The target is a Rieske domain-containing protein from Candidatus Gottesmanbacteria: MSKLIKLAAVSDITNGKMKEYKVEDKRITIANINGSFHAFSALCTHAECSLAGGFLDGKAVTCYCHGAQFDLQTGKVLASPATKPLTIYKVKIEKEDIFVEI

The starting antibody Fv, numbered sequentially along each chain: VH: QVQLVQSGAEVKKPGASVKVSCKASGYTFTDDGINWVRQAPGQGLEWMGWIFPGNGITNYAQKVQGRVTMTADTSTSTAYMDLRSLRSDDTAVYYCARFVLRSKGKDTMVWGQGTTVTVSS VL: DIVMTQTPLSLSVTPGQPASISCKSSQSLENWGPYTRLYWYLQKPGQPPQLLIYKVSNRDSGVPDRFSGSGSGTDFTLKISRVEAEDVGIYYCMQYSKLPVTFGQGTKVEIK

This is the structural model for those sequences.
Amino acid sequence: MSKLIKLAAVSDITNGKMKEYKVEDKRITIANINGSFHAFSALCTHAECSLAGGFLDGKAVTCYCHGAQFDLQTGKVLASPATKPLTIYKVKIEKEDIFVEI
Amino acid sequence: QVQLVQSGAEVKKPGASVKVSCKASGYTFTDDGINWVRQAPGQGLEWMGWIFPGNGITNYAQKVQGRVTMTADTSTSTAYMDLRSLRSDDTAVYYCARFVLRSKGKDTMVWGQGTTVTVSS
Amino acid sequence: DIVMTQTPLSLSVTPGQPASISCKSSQSLENWGPYTRLYWYLQKPGQPPQLLIYKVSNRDSGVPDRFSGSGSGTDFTLKISRVEAEDVGIYYCMQYSKLPVTFGQGTKVEIK
């Protein structure tokens, strides 16, 4: 069964920023794109570099290791060399807290 | 084996542009990114940005955003860094570098020989 | 941006004596996945930087075993067990855990 876990406060992640969190046995990154929060699997599916260390461009994240790019709404690969998609997690904002459904 | 060979020294006036080339050999050019790093006289190292020739994606350091364009020509295995609207504080040695980061195993770091750019009135 | 701060900025060492260089990051470098991407370079006069240590503690090929790296979190150290004349130059730490890539200010090592 899925469950909601609080990972952050809204104020922890300012516009255009992202942070990586460890929760249970998962690594999840939360990105803030113009007030819209996105949660996704933290590691690039190509070489396991942390996506939070890369950069955001629109609703996409680009890995700093080899330039793989992923769509943050669907998890689809947008640019090589990655071939596997990211897992996208549902986000709920309650008051000033960010919850992620895992 | 892996080599990055850069274009020669440049002397420019403020307001001009410079384009430094970086020719790669000894590996598949489209497999890895090319970083650009500069060093002002007597100063430390400053990262300017990178390009991944395989997909054309770039990222530029904020300090040079808007004045720099990084490109790659896969037919000649050559990366370029074009810096516009030059100022005297752009005087530096400009390096291209191949930083290959791996999850497991050895990271590899290869630097070009450097290109001195002097901006003076 | 992650600020890298090196100490000392200058060392004058008698040949054969040890040297130690500290590099501190403004944020933990362990926050960015399972690998701590902290590197040490030596820049000899008139040359580009040469990699000494990758991922905190791994010597690059051909680097003598008198060089060692250690550390975690925000605190990293390069040690030279016995400084030799060929070790003269400027040492830099670099982080590549998060863009932008950032370097320490450099530590100049000289023989006295």

Every binding verdict here comes from assessing a predicted structure, so structures and outcomes alike are computed, not measured.

Q: Light-chain Trp32, in CDR-L1, rests against target Ala52. What's the verdict on tryptophan 32 to phenylalanine?

A: Favourable: predicted binding improves, and this mutant becomes the incumbent, the design that new edits build on. Phe32 keeps target Ala52 and adds Gly53. The smaller ring probably fits these small helical residues more snugly.

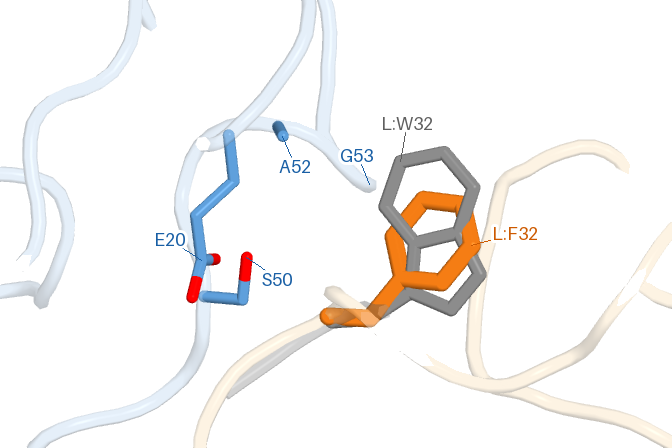
Light-chain tryptophan 32 to phenylalanine, with the old side chain gray, the new one orange, and target residues, including Ala52 and Gly53, blue. Throughout, dashed lines are the polar contacts of just the one model drawn; some don't hold up in repeat predictions, and the text doesn't count them.

Q: Heavy-chain Ile57 (CDR-H2) touches target Thr62 and Gln69, heavy-chain Leu101 (CDR-H3) touches target Tyr64 and Cys65, and the light-chain Gly33 backbone hydrogen-bonds to target Glu20. Does predicted binding survive heavy-chain isoleucine 57 to valine and leucine 101 to glycine, plus light-chain glycine 33 to aspartate?

A: No, it is predicted to weaken greatly. The mutant cannot be reliably placed on the target, so no contact or single edit can be blamed.

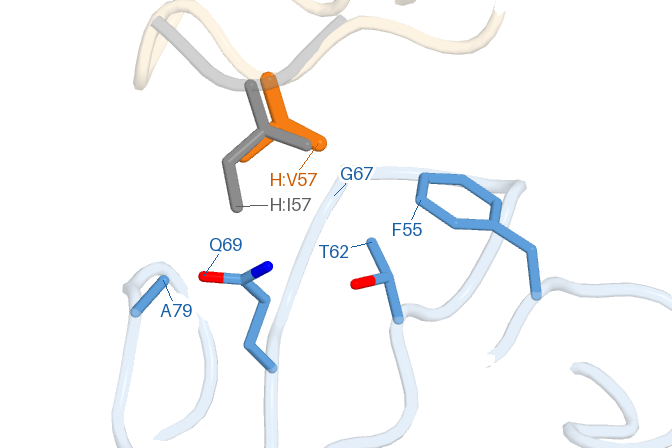
Heavy-chain isoleucine 57 to valine, with target Thr62 and Gln69.

Q: Light-chain Lys98, in CDR-L3, lies against target Gly53. Is the lysine 98 to methionine mutant a tighter or looser predicted binder than the incumbent?

A: Tighter, as modelled, and it takes over. Met98 touches the same glycine, so the contacts don't explain the gain. An uncharged side chain may simply be easier to shield from water.

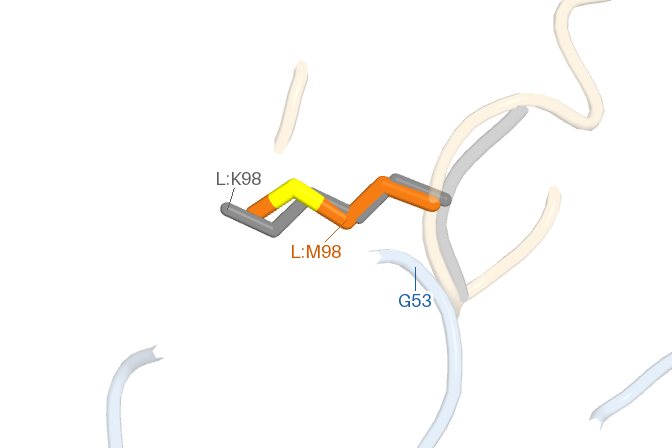
Light-chain lysine 98 to methionine, beside target Gly53.

Q: Light-chain Phe32 covers target Ala52 and Gly53. Next along, Gly33 hydrogen-bonds to target Glu20 and Arg27, and light-chain Pro34 leans on that arginine. Would phenylalanine 32 to valine, glycine 33 to aspartate and proline 34 to leucine make a stronger or weaker candidate?

A: Much weaker, the prediction says. Leu34 still meets target Arg27, but positions 32 and 33 only graze the target, and light-chain Ser97, Met98 and Leu99 lose contacts. Rewriting one loop seems to unsettle its neighbour.

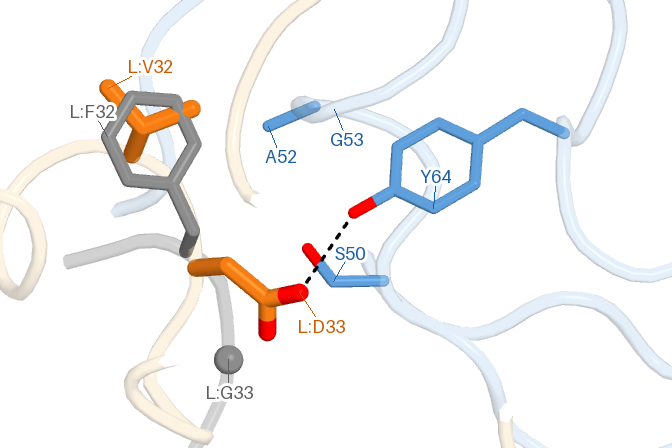
Light-chain phenylalanine 32 to valine and glycine 33 to aspartate near target Ser50 and Ala52, with the old binder overlaid on the new pose.

Q: Heavy-chain Gly54 skims target Ser80, heavy-chain Leu101 meets target Tyr64 and Cys65, and light-chain Asn31 brushes target Glu20. Would heavy-chain glycine 54 to arginine and leucine 101 to isoleucine, with light-chain asparagine 31 to glutamine, reduce predicted binding?

A: No, it stays about level, and the incumbent remains. Ile101 keeps only target Cys65, while light-chain Tyr96 gains a hydrogen bond to the target's Tyr64 backbone. Small gains and losses may cancel.

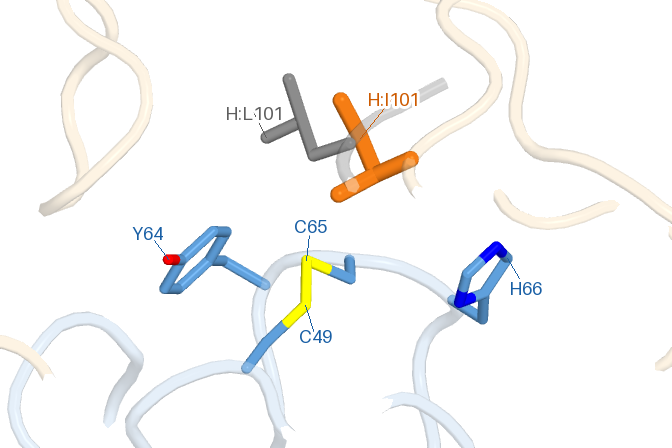
Heavy-chain leucine 101 to isoleucine, with target Tyr64 and Cys65.

Q: Light-chain Phe32 sits on target Ala52 and Gly53. True or false: phenylalanine 32 to methionine strengthens predicted binding.

A: False; computed binding gets weaker. Met32 gives up both contacts and merely brushes target Glu20 and Ser50. Being hydrophobic is apparently not enough, and a flat ring may matter.

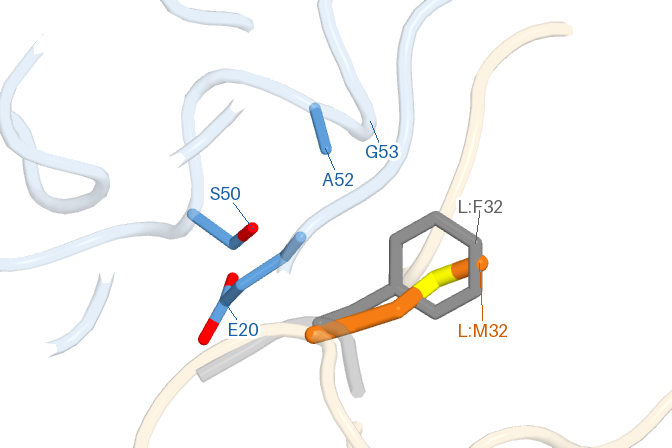
Light-chain phenylalanine 32 to methionine, with target Glu20, Ser50, Ala52 and Gly53.

Q: The light-chain Gly33 backbone hydrogen-bonds to target Glu20 and Arg27. What's the verdict on glycine 33 to glutamate?

A: Unfavourable, with weaker predicted binding. The antibody shifts, and Glu33 loses both bonds, just grazing target Gly53. This spot may lack room for a side chain, especially an acidic one near target Glu20.

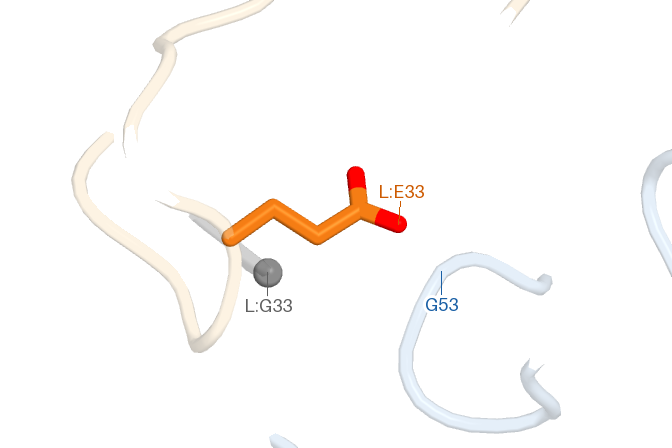
Light-chain glycine 33 to glutamate near target Gly53, with the old binder overlaid on the new pose.

Q: Heavy-chain Gly54, in CDR-H2, hardly reaches target Ser80. Does predicted binding survive glycine 54 to arginine alone?

A: Yes, essentially intact in the model, though the edit is not kept. Arg54 also only skims that serine, suggesting that its long side chain stays mostly in solvent.

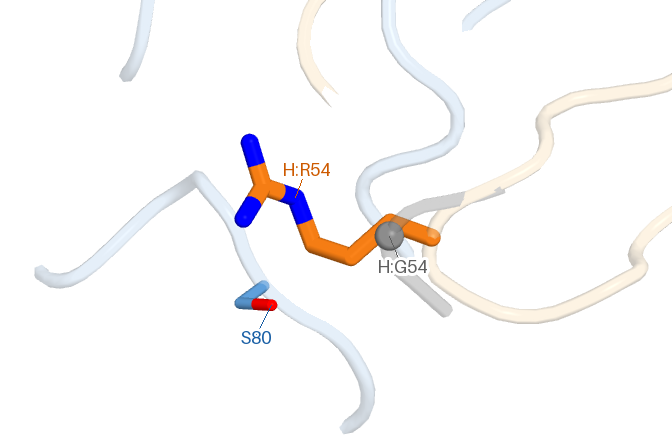
Heavy-chain glycine 54 to arginine, beside target Ser80.

Q: At the same glancing contact with target Ser80, does heavy-chain glycine 54 to histidine give a tighter or looser predicted binder?

A: Neither; computed affinity roughly matches the incumbent, which stays. His54 nestles against target Ser80 and Pro81 and hydrogen-bonds to the serine's backbone. Meanwhile light-chain Leu99 trades target Phe55 for target Gly54, possibly offsetting any benefit.

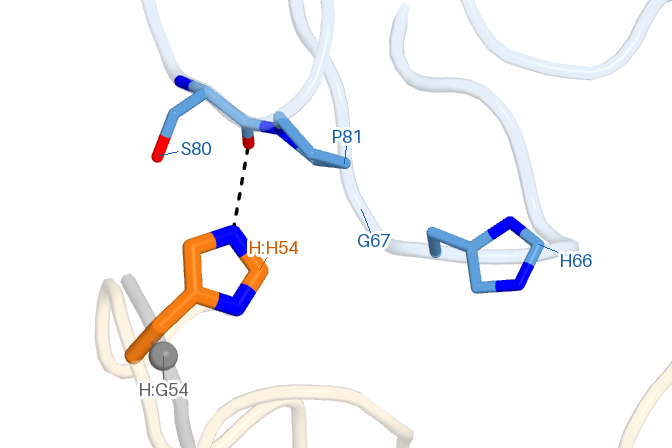
Heavy-chain glycine 54 to histidine, with target Ser80 and Pro81.

Q: Light-chain Phe32 spans target Ala52 and Gly53. Would phenylalanine 32 to serine make a stronger or weaker candidate?

A: Far weaker, by prediction. Ser32 makes only faint contacts, and light-chain Gly33 loses its bond to target Glu20. A small polar residue probably cannot replace the ring's broad surface.

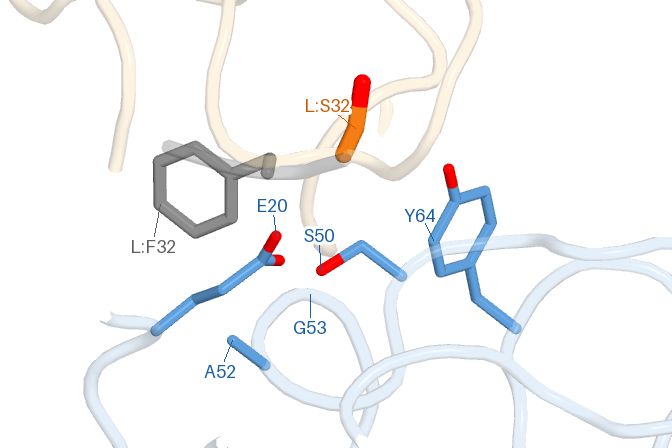
Light-chain phenylalanine 32 to serine, with target Glu20, Ala52 and Gly53.

Q: Light-chain Asn31 only brushes target Glu20. Would the asparagine 31 to arginine mutant be expected to bind less well than the incumbent?

A: Yes, less well in the model. Arg31 skims target Glu20 and Ser50 without forming a salt bridge, despite the nearby opposite charge. The contacts leave the decline unexplained.

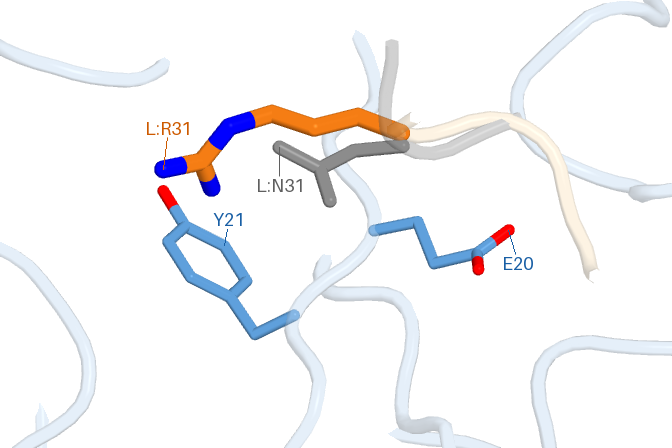
Light-chain asparagine 31 to arginine, with target Glu20 and Tyr21.

Q: Heavy-chain Phe52 touches target His66 and Gly67, light-chain Phe32 covers target Ala52 and Gly53, and light-chain Met98 shares that last contact. True or false: heavy-chain phenylalanine 52 to methionine, with light-chain phenylalanine 32 to serine and methionine 98 to lysine, strengthens predicted binding.

A: False; computed binding gets far weaker. Met52 loses target Gly67, and light-chain Ser32 leaves the helix to hydrogen-bond with target Glu20. The serine edit was very costly alone, so it probably contributes here.

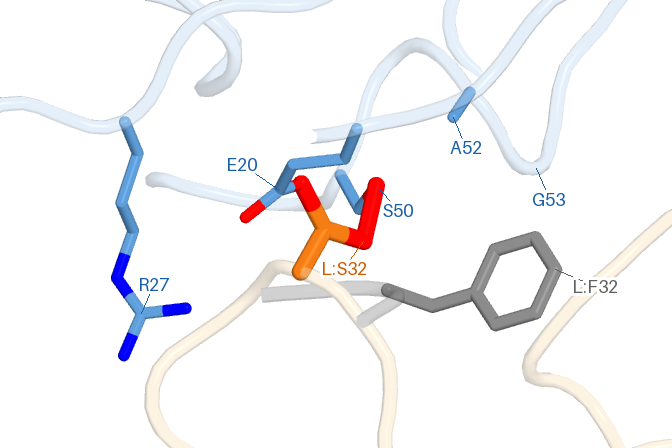
Light-chain phenylalanine 32 to serine, with target Glu20, Arg27 and Ala52.

Q: Heavy-chain Asp32, in CDR-H1, just grazes target His66. What's the verdict on aspartate 32 to tyrosine?

A: Unfavourable: predicted binding weakens. Tyr32 actually settles against the histidine, so the contacts offer no clear reason.

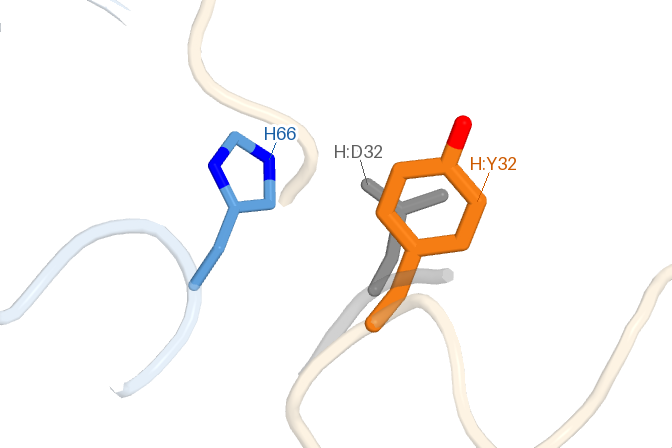
Heavy-chain aspartate 32 to tyrosine, beside target His66.

Q: Heavy-chain Trp50 (CDR-H2) presses on target Phe55 and Tyr64, heavy-chain Met109 (CDR-H3) has no lasting target contact, and light-chain Asn31 brushes target Glu20. Does predicted binding survive heavy-chain tryptophan 50 to isoleucine and methionine 109 to phenylalanine, plus light-chain asparagine 31 to glutamine?

A: Yes, it is predicted to improve, making this the incumbent. The new residues touch the target little or not at all, but heavy-chain Asn55 and Ile57 gain target Ala79 and Phe55, respectively. Less bulk at position 50 may let the loop resettle, though no single edit can take the credit.

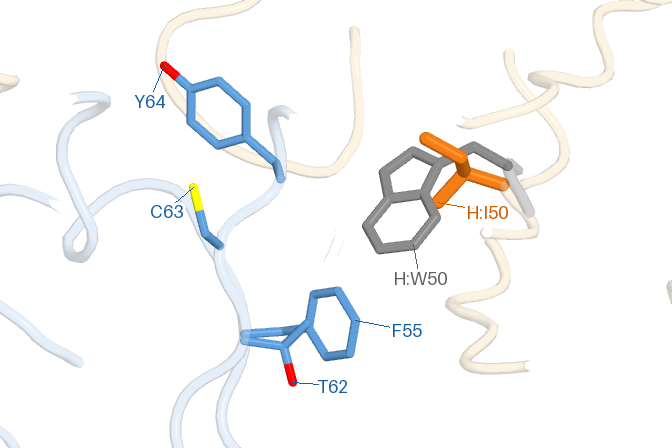
Heavy-chain tryptophan 50 to isoleucine, with target Phe55 and Tyr64.

Q: Light-chain Leu99 touches target Phe55 and Tyr64 and shares a backbone-to-backbone hydrogen bond with target Gly53. Is the leucine 99 to isoleucine mutant a tighter or looser predicted binder?

A: Neither; modelled affinity is about the same, and leucine stays. Ile99 keeps the bond and target Tyr64 but loses Phe55, which heavy-chain Phe52 picks up, perhaps compensating.

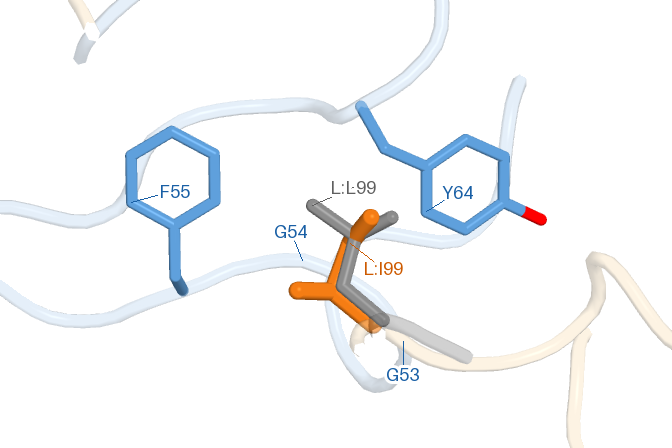
Light-chain leucine 99 to isoleucine, with target Gly53, Phe55 and Tyr64.

Q: Target Tyr64 is grazed by heavy-chain Ile50 and held by heavy-chain Phe52 and light-chain Tyr96. Would heavy-chain isoleucine 50 to tyrosine and phenylalanine 52 to tyrosine, with light-chain tyrosine 96 to tryptophan, make a stronger or weaker candidate?

A: Much weaker, as computed, with no trustworthy structure for the complex. Enlarging three side chains around one tyrosine may overcrowd it.

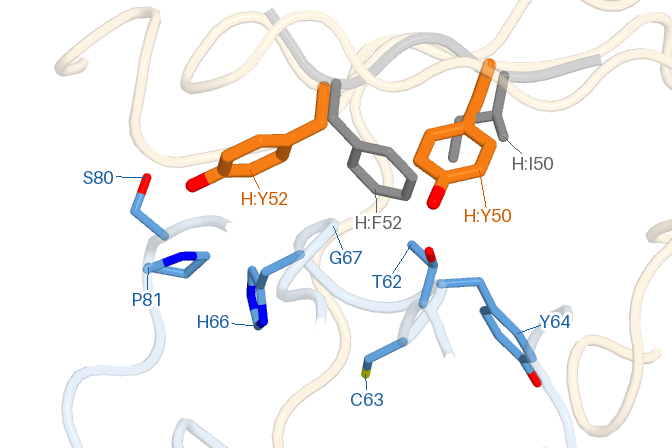
Heavy-chain isoleucine 50 to tyrosine and phenylalanine 52 to tyrosine, with target Tyr64, His66 and Gly67.

The best design carries light-chain asparagine 31 to glutamine, tryptophan 32 to phenylalanine and lysine 98 to methionine, plus heavy-chain tryptophan 50 to isoleucine and methionine 109 to phenylalanine. Its interface is confidently modelled, and its predicted binding is far better than the starting antibody's.

Its sequence: VH: QVQLVQSGAEVKKPGASVKVSCKASGYTFTDDGINWVRQAPGQGLEWMGIIFPGNGITNYAQKVQGRVTMTADTSTSTAYMDLRSLRSDDTAVYYCARFVLRSKGKDTFVWGQGTTVTVSS VL: DIVMTQTPLSLSVTPGQPASISCKSSQSLEQFGPYTRLYWYLQKPGQPPQLLIYKVSNRDSGVPDRFSGSGSGTDFTLKISRVEAEDVGIYYCMQYSMLPVTFGQGTKVEIK

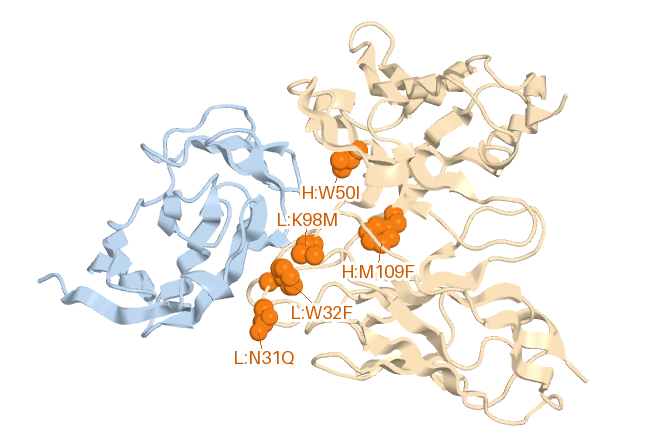
The final complex, with the target pale blue, the binder pale orange and the changed side chains as orange spheres.

So what does this target want? On the light chain, the predictions favour a compact aromatic ring at 32 and methionine over lysine at 98, both against the target's Ala52–Gly53 patch. They also favour glycine at light-chain 33, its backbone bonded to target Glu20. Light-chain Tyr96 and heavy-chain Phe52 and Leu101 surround target Tyr64, while light-chain 99, as leucine or isoleucine, bonds to the target's Gly53 backbone. Heavy-chain Asn55 adds hydrogen bonds to target Gly67 and Ser80, and heavy-chain Ile57 gives target Phe55 a hydrophobic partner.

The predictions argue against non-aromatic residues at light-chain 32, acidic ones at light-chain 33, arginine at light-chain 31, tyrosine at heavy-chain 32, and enlarging several side chains around target Tyr64 at once.